# Side-chain replacements in a minibinder against FliS

The target was the flagellar secretion chaperone FliS from Bacillales: MIGGNSVNPSEIYQRNQVTTARPEELTLMLYNGGIKFLQQAKAAIDKKDIAKAHSHITRVQDIVTELMVTLNMDYEISKTILPLYEYMKRRLIEANMAKDSEILNEIEGMFQELRTTWAQAMKQAKSV

The starting binder had 64 residues: MTPAEYERQKALLADDPDAFWEVLREWSAKVDFDGDESTDENDDILETFDELVEIYFGAEFARQ

Co-folded model of the target and the binder:
């Protein structure tokens, strides 16, 4: 049985953190970008520009995938966040199929809450 | 960004990761949540940010 437990083989490249940049900073950047793409997608839906709406929602789907790839499961909060990312990806697919701005509103709120939670976690890590 | 600038940013990440991160940080800050007009300019900012992120993740996946 080939399990889904094959962990990433990219551990050799963990040296990418030799700079002062941190994965948590990238996560905040992705949250900010996701919120902006969601706002642009809703505007496109309002203008009946379905192709632009599709493009922007698809980029948010990709951002959620990137967030999942960057998630460090050594942190307890990541165990709570991963199921939320999985839910968000399902809802984004549904929103993209239906061009449903109400789902996009839901996901935007979740991005904003995650951003606040993640920023707070970063401050706690520094205050030790 | 232009194809030439895109390739220059890929090289920058490989040669000077600290400088690349500063470019990414600067463009992330330009993602203006208070700006609600000029959709073409906002689209250009988002595209540049997205391309820098793509460069970063592309480098991660290519280094296997």
């Amino acid at each position: 049985m080939i399990g889904g437990n094959s962990v990433n083989p990219s551990e050799i490249y963990q040296r990418n953190q030799v700079t002062t940049a941190r994965p948590e900073e990238l996560t905040l950047m992705l949250y900010n970008g996701g919120i902006k793409f969601l706002q642009q997608a809703k505007a496109a839906i309002d203008k009946k520009d379905i192709a632009k709406a599709h493009s922007h929602i698809t980029r948010v789907q990709d951002i959620v995938t990137e967030l999942m790839v960057t998630l460090n499961m050594d942190y307890e909060i990541s165990k709570t966040i991963l199921p939320l990312y999985e839910y968000m990806k399902r809802r984004l697919i549904e929103a993209n199929m239906a061009k449903d701005s109400e789902i996009l509103n839901e996901i935007e709120g979740m991005f904003q809450e995650l951003r606040t939670t993640w920023a707070q976690a970063m401050k706690q890590a520094k205050s030790v | 960004m232009t194809p030439a600038e895109y390739e220059r940013q890929k090289a920058l990440l490989a040669d000077d990761p600290d400088a690349f991160w500063e470019v990414l940080r600067e463009w992330s800050a330009k993602v203006d949540f208070d700006g609600d007009e000029s959709t073409d300019e906002n689209d250009d900012i988002l595209e540049t940010f997205d391309e820098l992120v793509e460069i970063y993740f592309g480098a991660e996946f290519a280094r296997q």

Binder helices 2 and 3 lay against a largely helical site, where the target's hydrophobic Leu26, Met29, Leu30 and Phe37 were flanked by charged side chains. All structures and outcomes here were predicted by computation, and none was verified by measurement. Each binder mutant was made from, and compared with, the best design so far, called the baseline.

1. The first mutant had arginine in place of Phe61, which had rested on target Val69. Taken on its own, the replacement appeared neutral for predicted binding, and the baseline stood. Arg61 found no lasting partner, but binder Arg63 met target Val18, perhaps offsetting the loss.

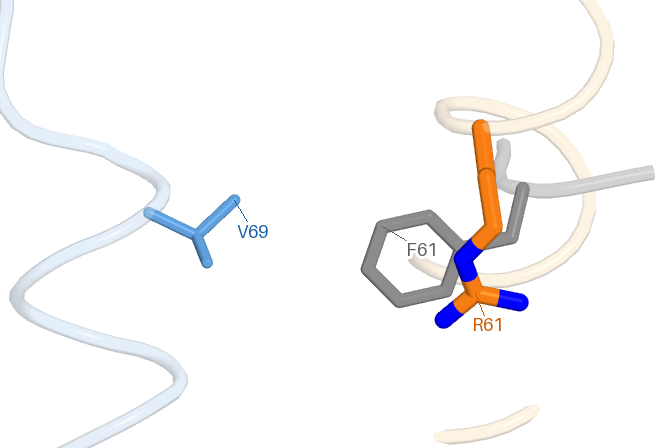
Arginine (orange) in place of binder Phe61 (gray), with target Val69 (blue). Only one of the repeated predictions is pictured each time, with dashes for its possible hydrogen bonds; the description keeps to bonds found in a majority of the models.

2. Threonine went in place of Asp43, which had formed a salt bridge with target Lys52. In predicted binding, the advantage went to the baseline by a wide margin. The mutant could not be placed reliably on the target, suggesting that the starting interface depended on that bridge.

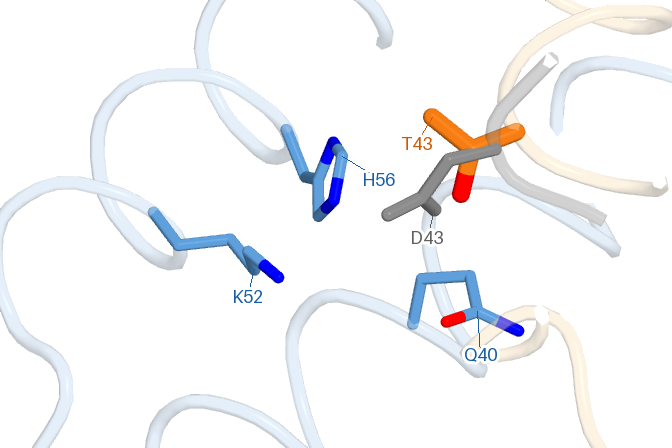
Threonine in place of Asp43, overlaid on the earlier pose, with target Gln40, Lys52 and His56.

3. This mutant had glutamate in place of Phe33, tryptophan in place of Phe49 and alanine in place of Asp50. Phe33 had touched target Lys36, Phe49 had touched target Met29 and Gly33, and Asp50 had paired with target Arg59. Per the model, the set probably enhanced recognition, and it became the baseline. Trp49 additionally reached target Leu30, Phe37 and Ile63, Ala50 lay against target Phe37 and Arg59, and Glu33 had no stable contact. The larger ring plausibly filled the hydrophobic surface better, although its contribution was not isolated.

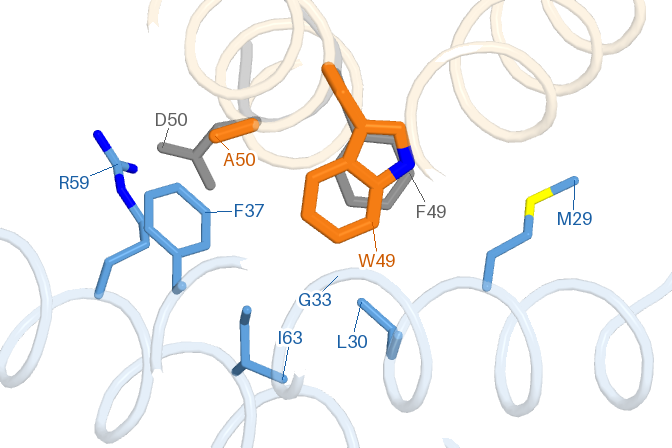
Tryptophan in place of Phe49 and alanine in place of Asp50, with target Met29, Leu30, Phe37, Arg59 and Ile63.

4. Arginine was again put in place of Phe61, which now had no regular partner. On its own, it appeared to favor predicted binding and was carried forward. Arg61 only grazed target Glu66, while binder Trp21 gained target Ala21. With no phenylalanine packing left to lose, charge attraction may have tipped the balance.

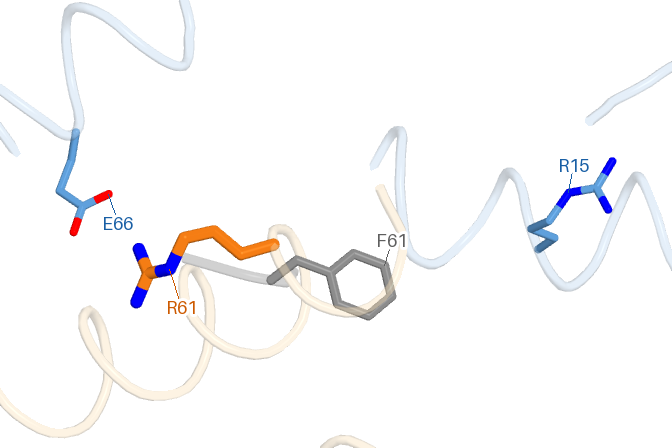
Arginine in place of Phe61, with target Arg15 and Glu66.

5. Valine went in place of Asp36, a loop residue without stable contacts, and threonine in place of Asp43, which had bonded to target Lys52 and His56. The predicted advantage lay strongly with the mutant, which became the baseline. Val36 packed against target Gln39 and Thr43 against target His56. Binder Asp32 and Asp34 gained hydrogen bonds to target Lys36 and Gln40, respectively, while binder Glu37 and Ser38 lost theirs to that glutamine. Threonine had fared badly in mutant 2, so its acceptance here probably depended on Val36 or the intervening replacements.

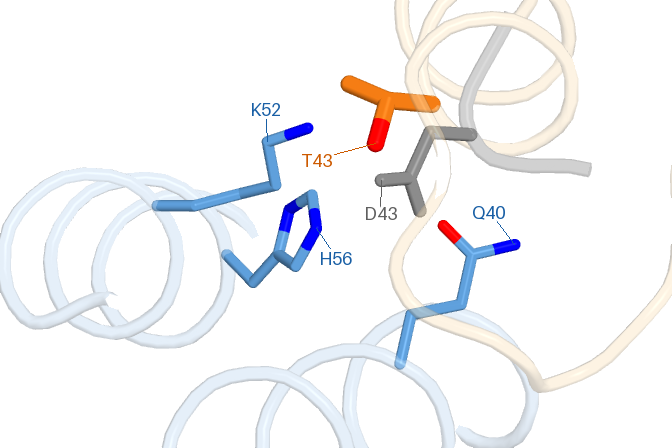
Threonine in place of Asp43, with target Gln40, Lys52 and His56.

6. The loop received methionine in place of Val36, which had touched target Gln39, and leucine in place of Glu37, which had brushed target Gln40 and Ala43. Per the model, the pair probably impaired recognition severely. Met36 held no contact, Leu37 only skimmed target Gln40, and the backbone bonds to target Lys36 were rearranged. The new side chains may have unsettled the loop.

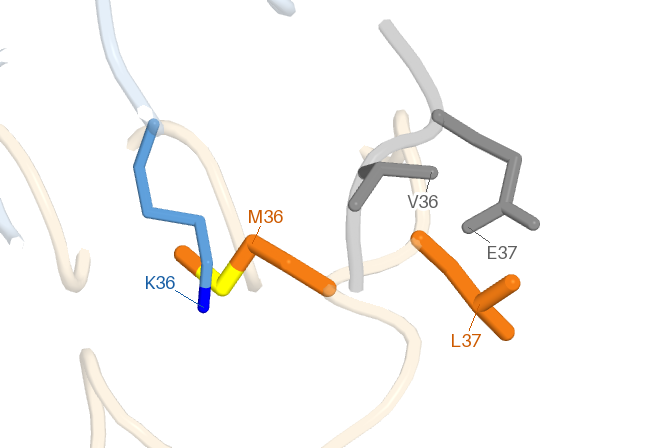
Methionine in place of Val36 and leucine in place of Glu37, with target Lys36 and the old binder overlaid on the new pose.

7. Aspartate went in place of Arg61, by now salt-bridged to target Glu66. Taken alone, it appeared to disfavor predicted binding. Asp61 made no lasting contact, consistent with an acidic neighbor on the target preferring a positive partner.

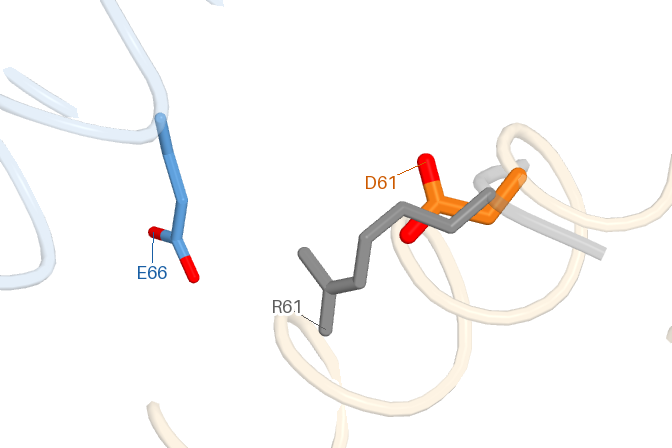
Aspartate in place of Arg61, with target Glu66.

8. Serine went in place of Asp40, a helix 3 residue paired with target Lys52. The baseline held a large advantage in computed binding. Ser40 had no partner, and binder Asp32 and Asp34 lost contacts too. The salt bridge had probably helped anchor the adjoining loop.

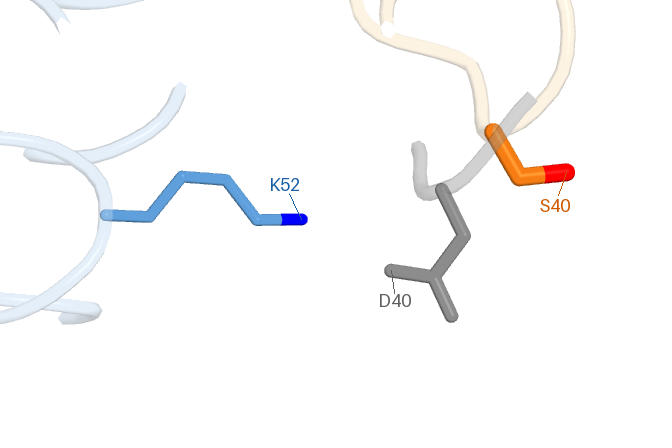
Serine in place of Asp40, with target Lys52.

9. This mutant had glutamine in place of Arg25 and aspartate in place of Asn42. Arg25 had paired with target Glu25, lain on target Met29 and bonded to the backbone of target Thr20; Asn42 had grazed target Gln40. The model indicated that recognition probably suffered greatly. Gln25 scarcely reached target Glu25 and Met29, Asp42 remained marginal, and several contacts around the binder loop vanished. Losing arginine's charge and reach was a likely cause, though not an isolated one.

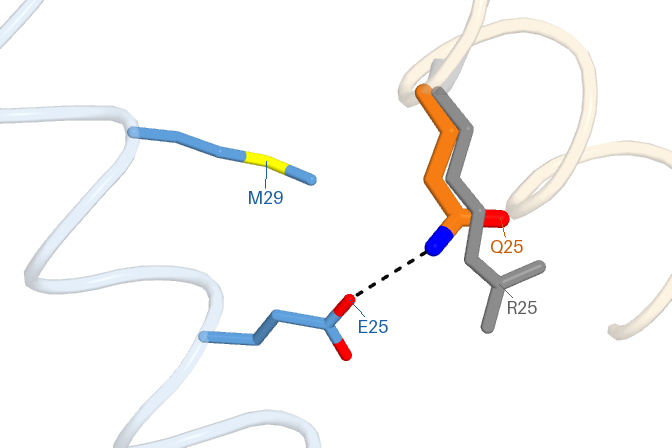
Glutamine in place of Arg25, with target Glu25 and Met29 and the old binder overlaid on the new pose.

10. Glycine went in place of Thr43, which had leaned on target His56. By itself, it appeared to disfavor predicted binding strongly. No dependable arrangement of the complex emerged. Glycine offered no side chain for packing and may also have loosened helix 3.

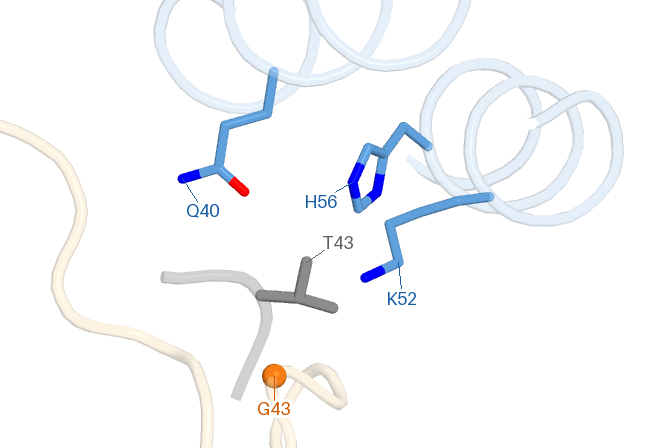
Glycine in place of Thr43, overlaid on the earlier pose, with target Gln40, Lys52 and His56.

11. Lysine went in place of Asp18, glutamate in place of Asp34 and isoleucine in place of Tyr56. On the target, the first had engaged Thr20, the second Lys36 and Gln40, and the third Leu26. Predicted binding favored the baseline by far. Glu34 kept both hydrogen bonds, but Lys18 and Ile56 lacked partners, and binder Phe57 left target Leu26 and Thr70. Uncovering that leucine may have contributed.

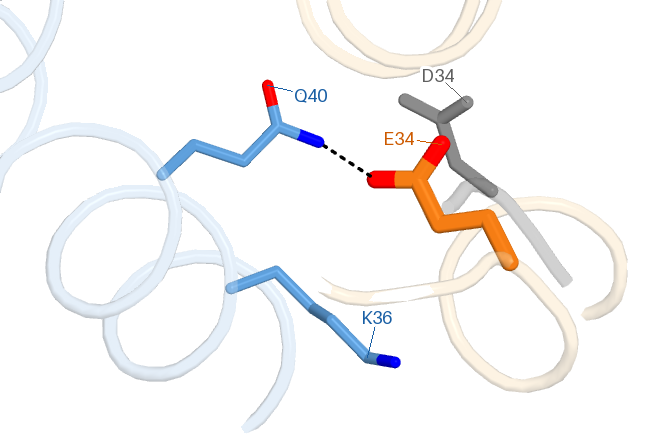
Glutamate in place of Asp34, with target Lys36 and Gln40.

12. Helix 2 received threonine in place of Asp18 and proline in place of Arg25. Both old residues had bonded to target Thr20, and the arginine had also engaged target Glu25 and Met29. Per the model, the pair probably impaired recognition. Of these contacts, only packing between Pro25 and target Met29 remained. Lost polar bonds, or proline's strain on a helix, could have accounted for the decline.

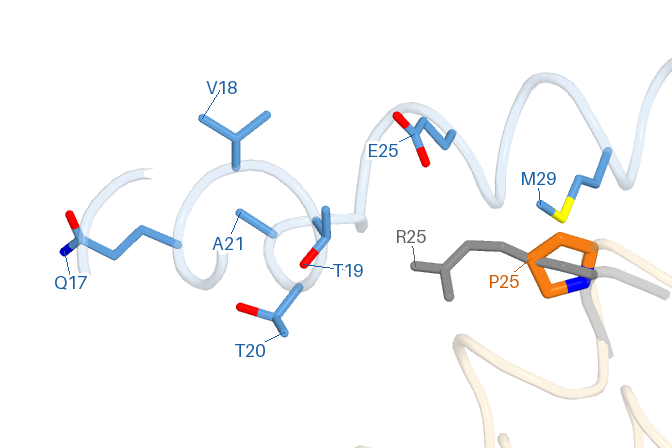
Proline in place of Arg25, with target Thr20, Glu25 and Met29.

13. This mutant had asparagine in place of Glu22, serine in place of Arg25 and tyrosine in place of Leu46. Glu22 had lacked a partner, Arg25 had held target Thr20, Glu25 and Met29, and Leu46 had touched target Lys36, Phe37 and Gln40. Together, the replacements appeared highly unfavorable for predicted binding. Tyr46 kept the same neighbors, but Ser25 merely brushed target Met29, and the loop's bonds to target Gln40 shifted. Either the missing arginine or tyrosine's bulk could have been responsible.

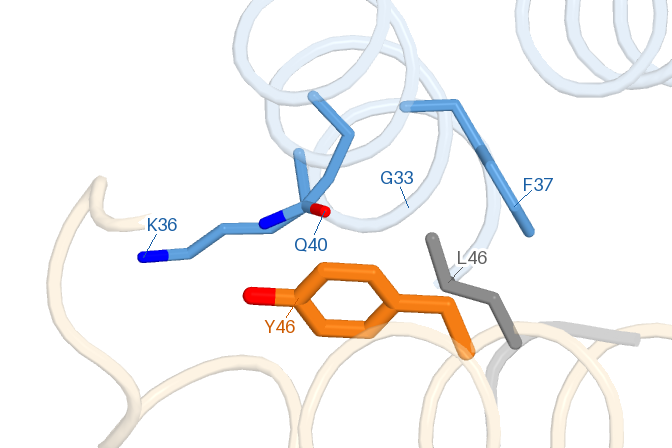
Tyrosine in place of Leu46, with target Gly33, Lys36, Phe37 and Gln40.

14. Arginine went in place of Glu22, lysine in place of Arg25 and aspartate in place of Asn42. Only Arg25 had made substantial contacts, with target Thr20, Glu25 and Met29. The predicted advantage went heavily to the baseline. Lys25 retained only target Met29, Arg22 found no partner, and Asp42 grazed target Gln40. Positive charge alone seemed unable to substitute for arginine's branched, hydrogen-bonding tip, though the other replacements clouded that inference.

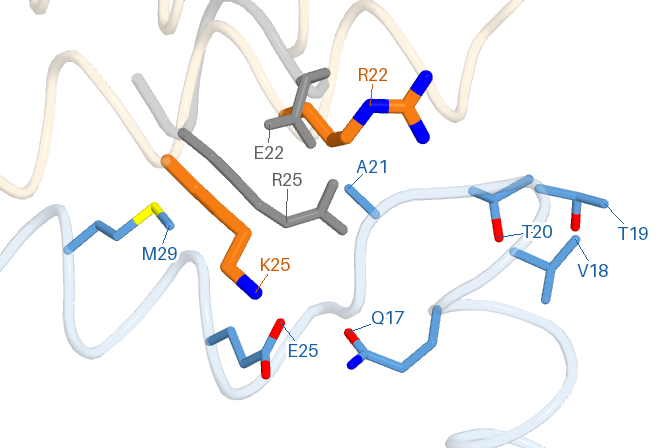
Lysine in place of Arg25 and arginine in place of Glu22, with target Thr20, Glu25 and Met29.

15. Glutamine went in place of Asp34, which had engaged target Lys36 and Gln40, and arginine in place of Phe57, which had covered target Leu26, Leu30, Glu66 and Thr70. Per the model, recognition probably remained intact, and the baseline stood. Gln34 preserved the aspartate's contacts, while Arg57 formed a salt bridge with target Glu66 that may have repaid the lost packing.

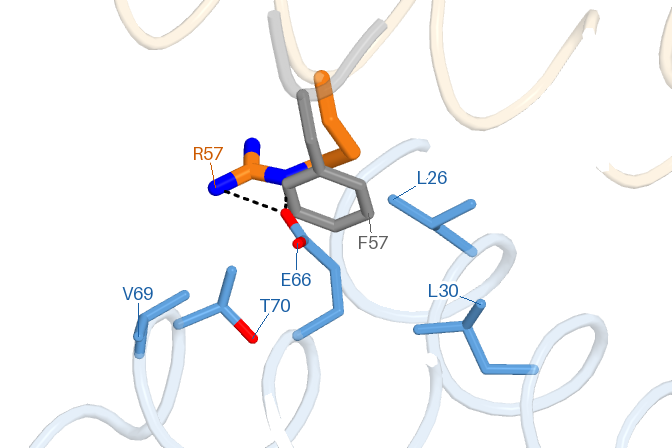
Arginine in place of Phe57, with target Leu26, Leu30, Glu66, Val69 and Thr70.

16. Isoleucine went in place of Asp34, the partner of target Lys36 and Gln40. Taken on its own, it appeared neutral for predicted binding and was not retained. Ile34 kept the packing and backbone bond to the lysine. Its bond to the glutamine was gone, but new backbone bonds there from binder Val36 and Glu37 probably compensated.

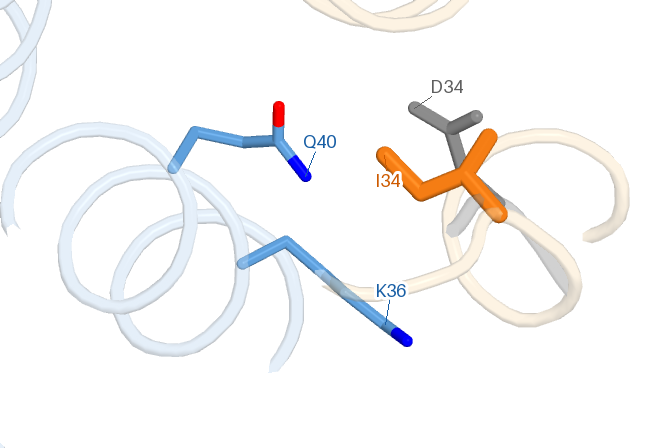
Isoleucine in place of Asp34, with target Lys36 and Gln40.

17. Methionine went in place of Trp21, which had touched target Ala21, Leu26 and Met29. In predicted binding the result was a tie, leaving the baseline unchanged. Met21 kept only target Ala21, and the contacts did not explain why this cost so little.

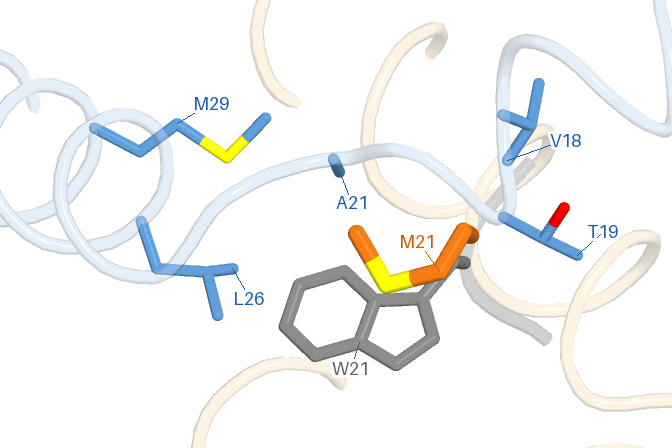
Methionine in place of Trp21, with target Ala21, Leu26 and Met29.

18. Arginine went in place of the unpartnered Glu22, and phenylalanine in place of Trp49, which had spanned target Met29, Leu30, Gly33, Phe37 and Ile63. Per the model, the pair probably weakened recognition greatly. Phe49 reached only target Met29, Arg22 had no stable contact, and binder Asp32 and Asp34 lost interactions. The smaller ring was the likelier cause, in agreement with mutant 3, although Arg22 was never tested alone.

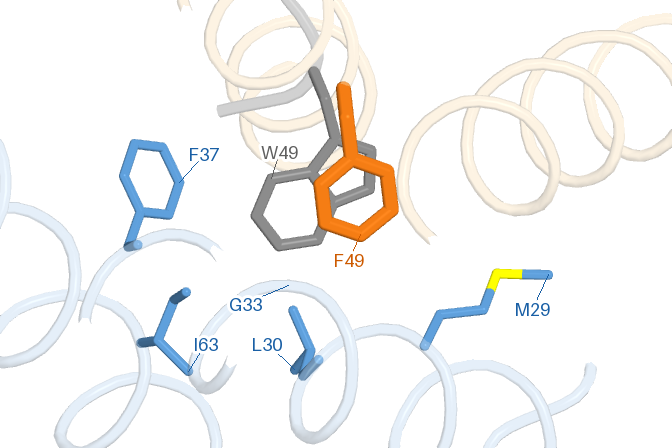
Phenylalanine in place of Trp49, with target Met29, Leu30, Gly33, Phe37 and Ile63.

The best design overall was mutant 5, predicted to be far better than the start. It carried the replacements Glu33, Val36, Thr43, Trp49, Ala50 and Arg61, in this sequence: MTPAEYERQKALLADDPDAFWEVLREWSAKVDEDGVESTDENTDILETWAELVEIYFGAERARQ

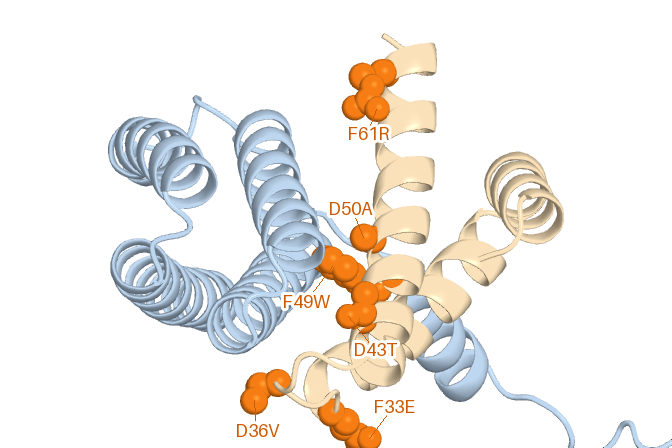
The final complex, with the target pale blue, the binder pale orange and side chains that differ from the start as orange spheres.

The predictions favored a hydrophobic center bordered by matched charges. In the center, binder Trp49 offered a broad ring to the surface around target Gly33, alongside Leu46, Ala50 and Tyr56 of the binder. At the border, the favored pairings were Arg25 with target Glu25, Asp40 with target Lys52, and Arg61 with target Glu66. Binder Val36 and Thr43, compact branched residues, were favored together, with the loop's backbone bonded to target Lys36 and Gln40.

Binder positions 21, 34 and 57 each accepted a different side chain in at least one mutant. The predictions argued against serine at 40, glycine at 43, aspartate at 61, and threonine at 43 in the otherwise unchanged starting design. They also disfavored every combination that removed Arg25, shrank Trp49 or Tyr56, or put methionine and leucine at 36 and 37.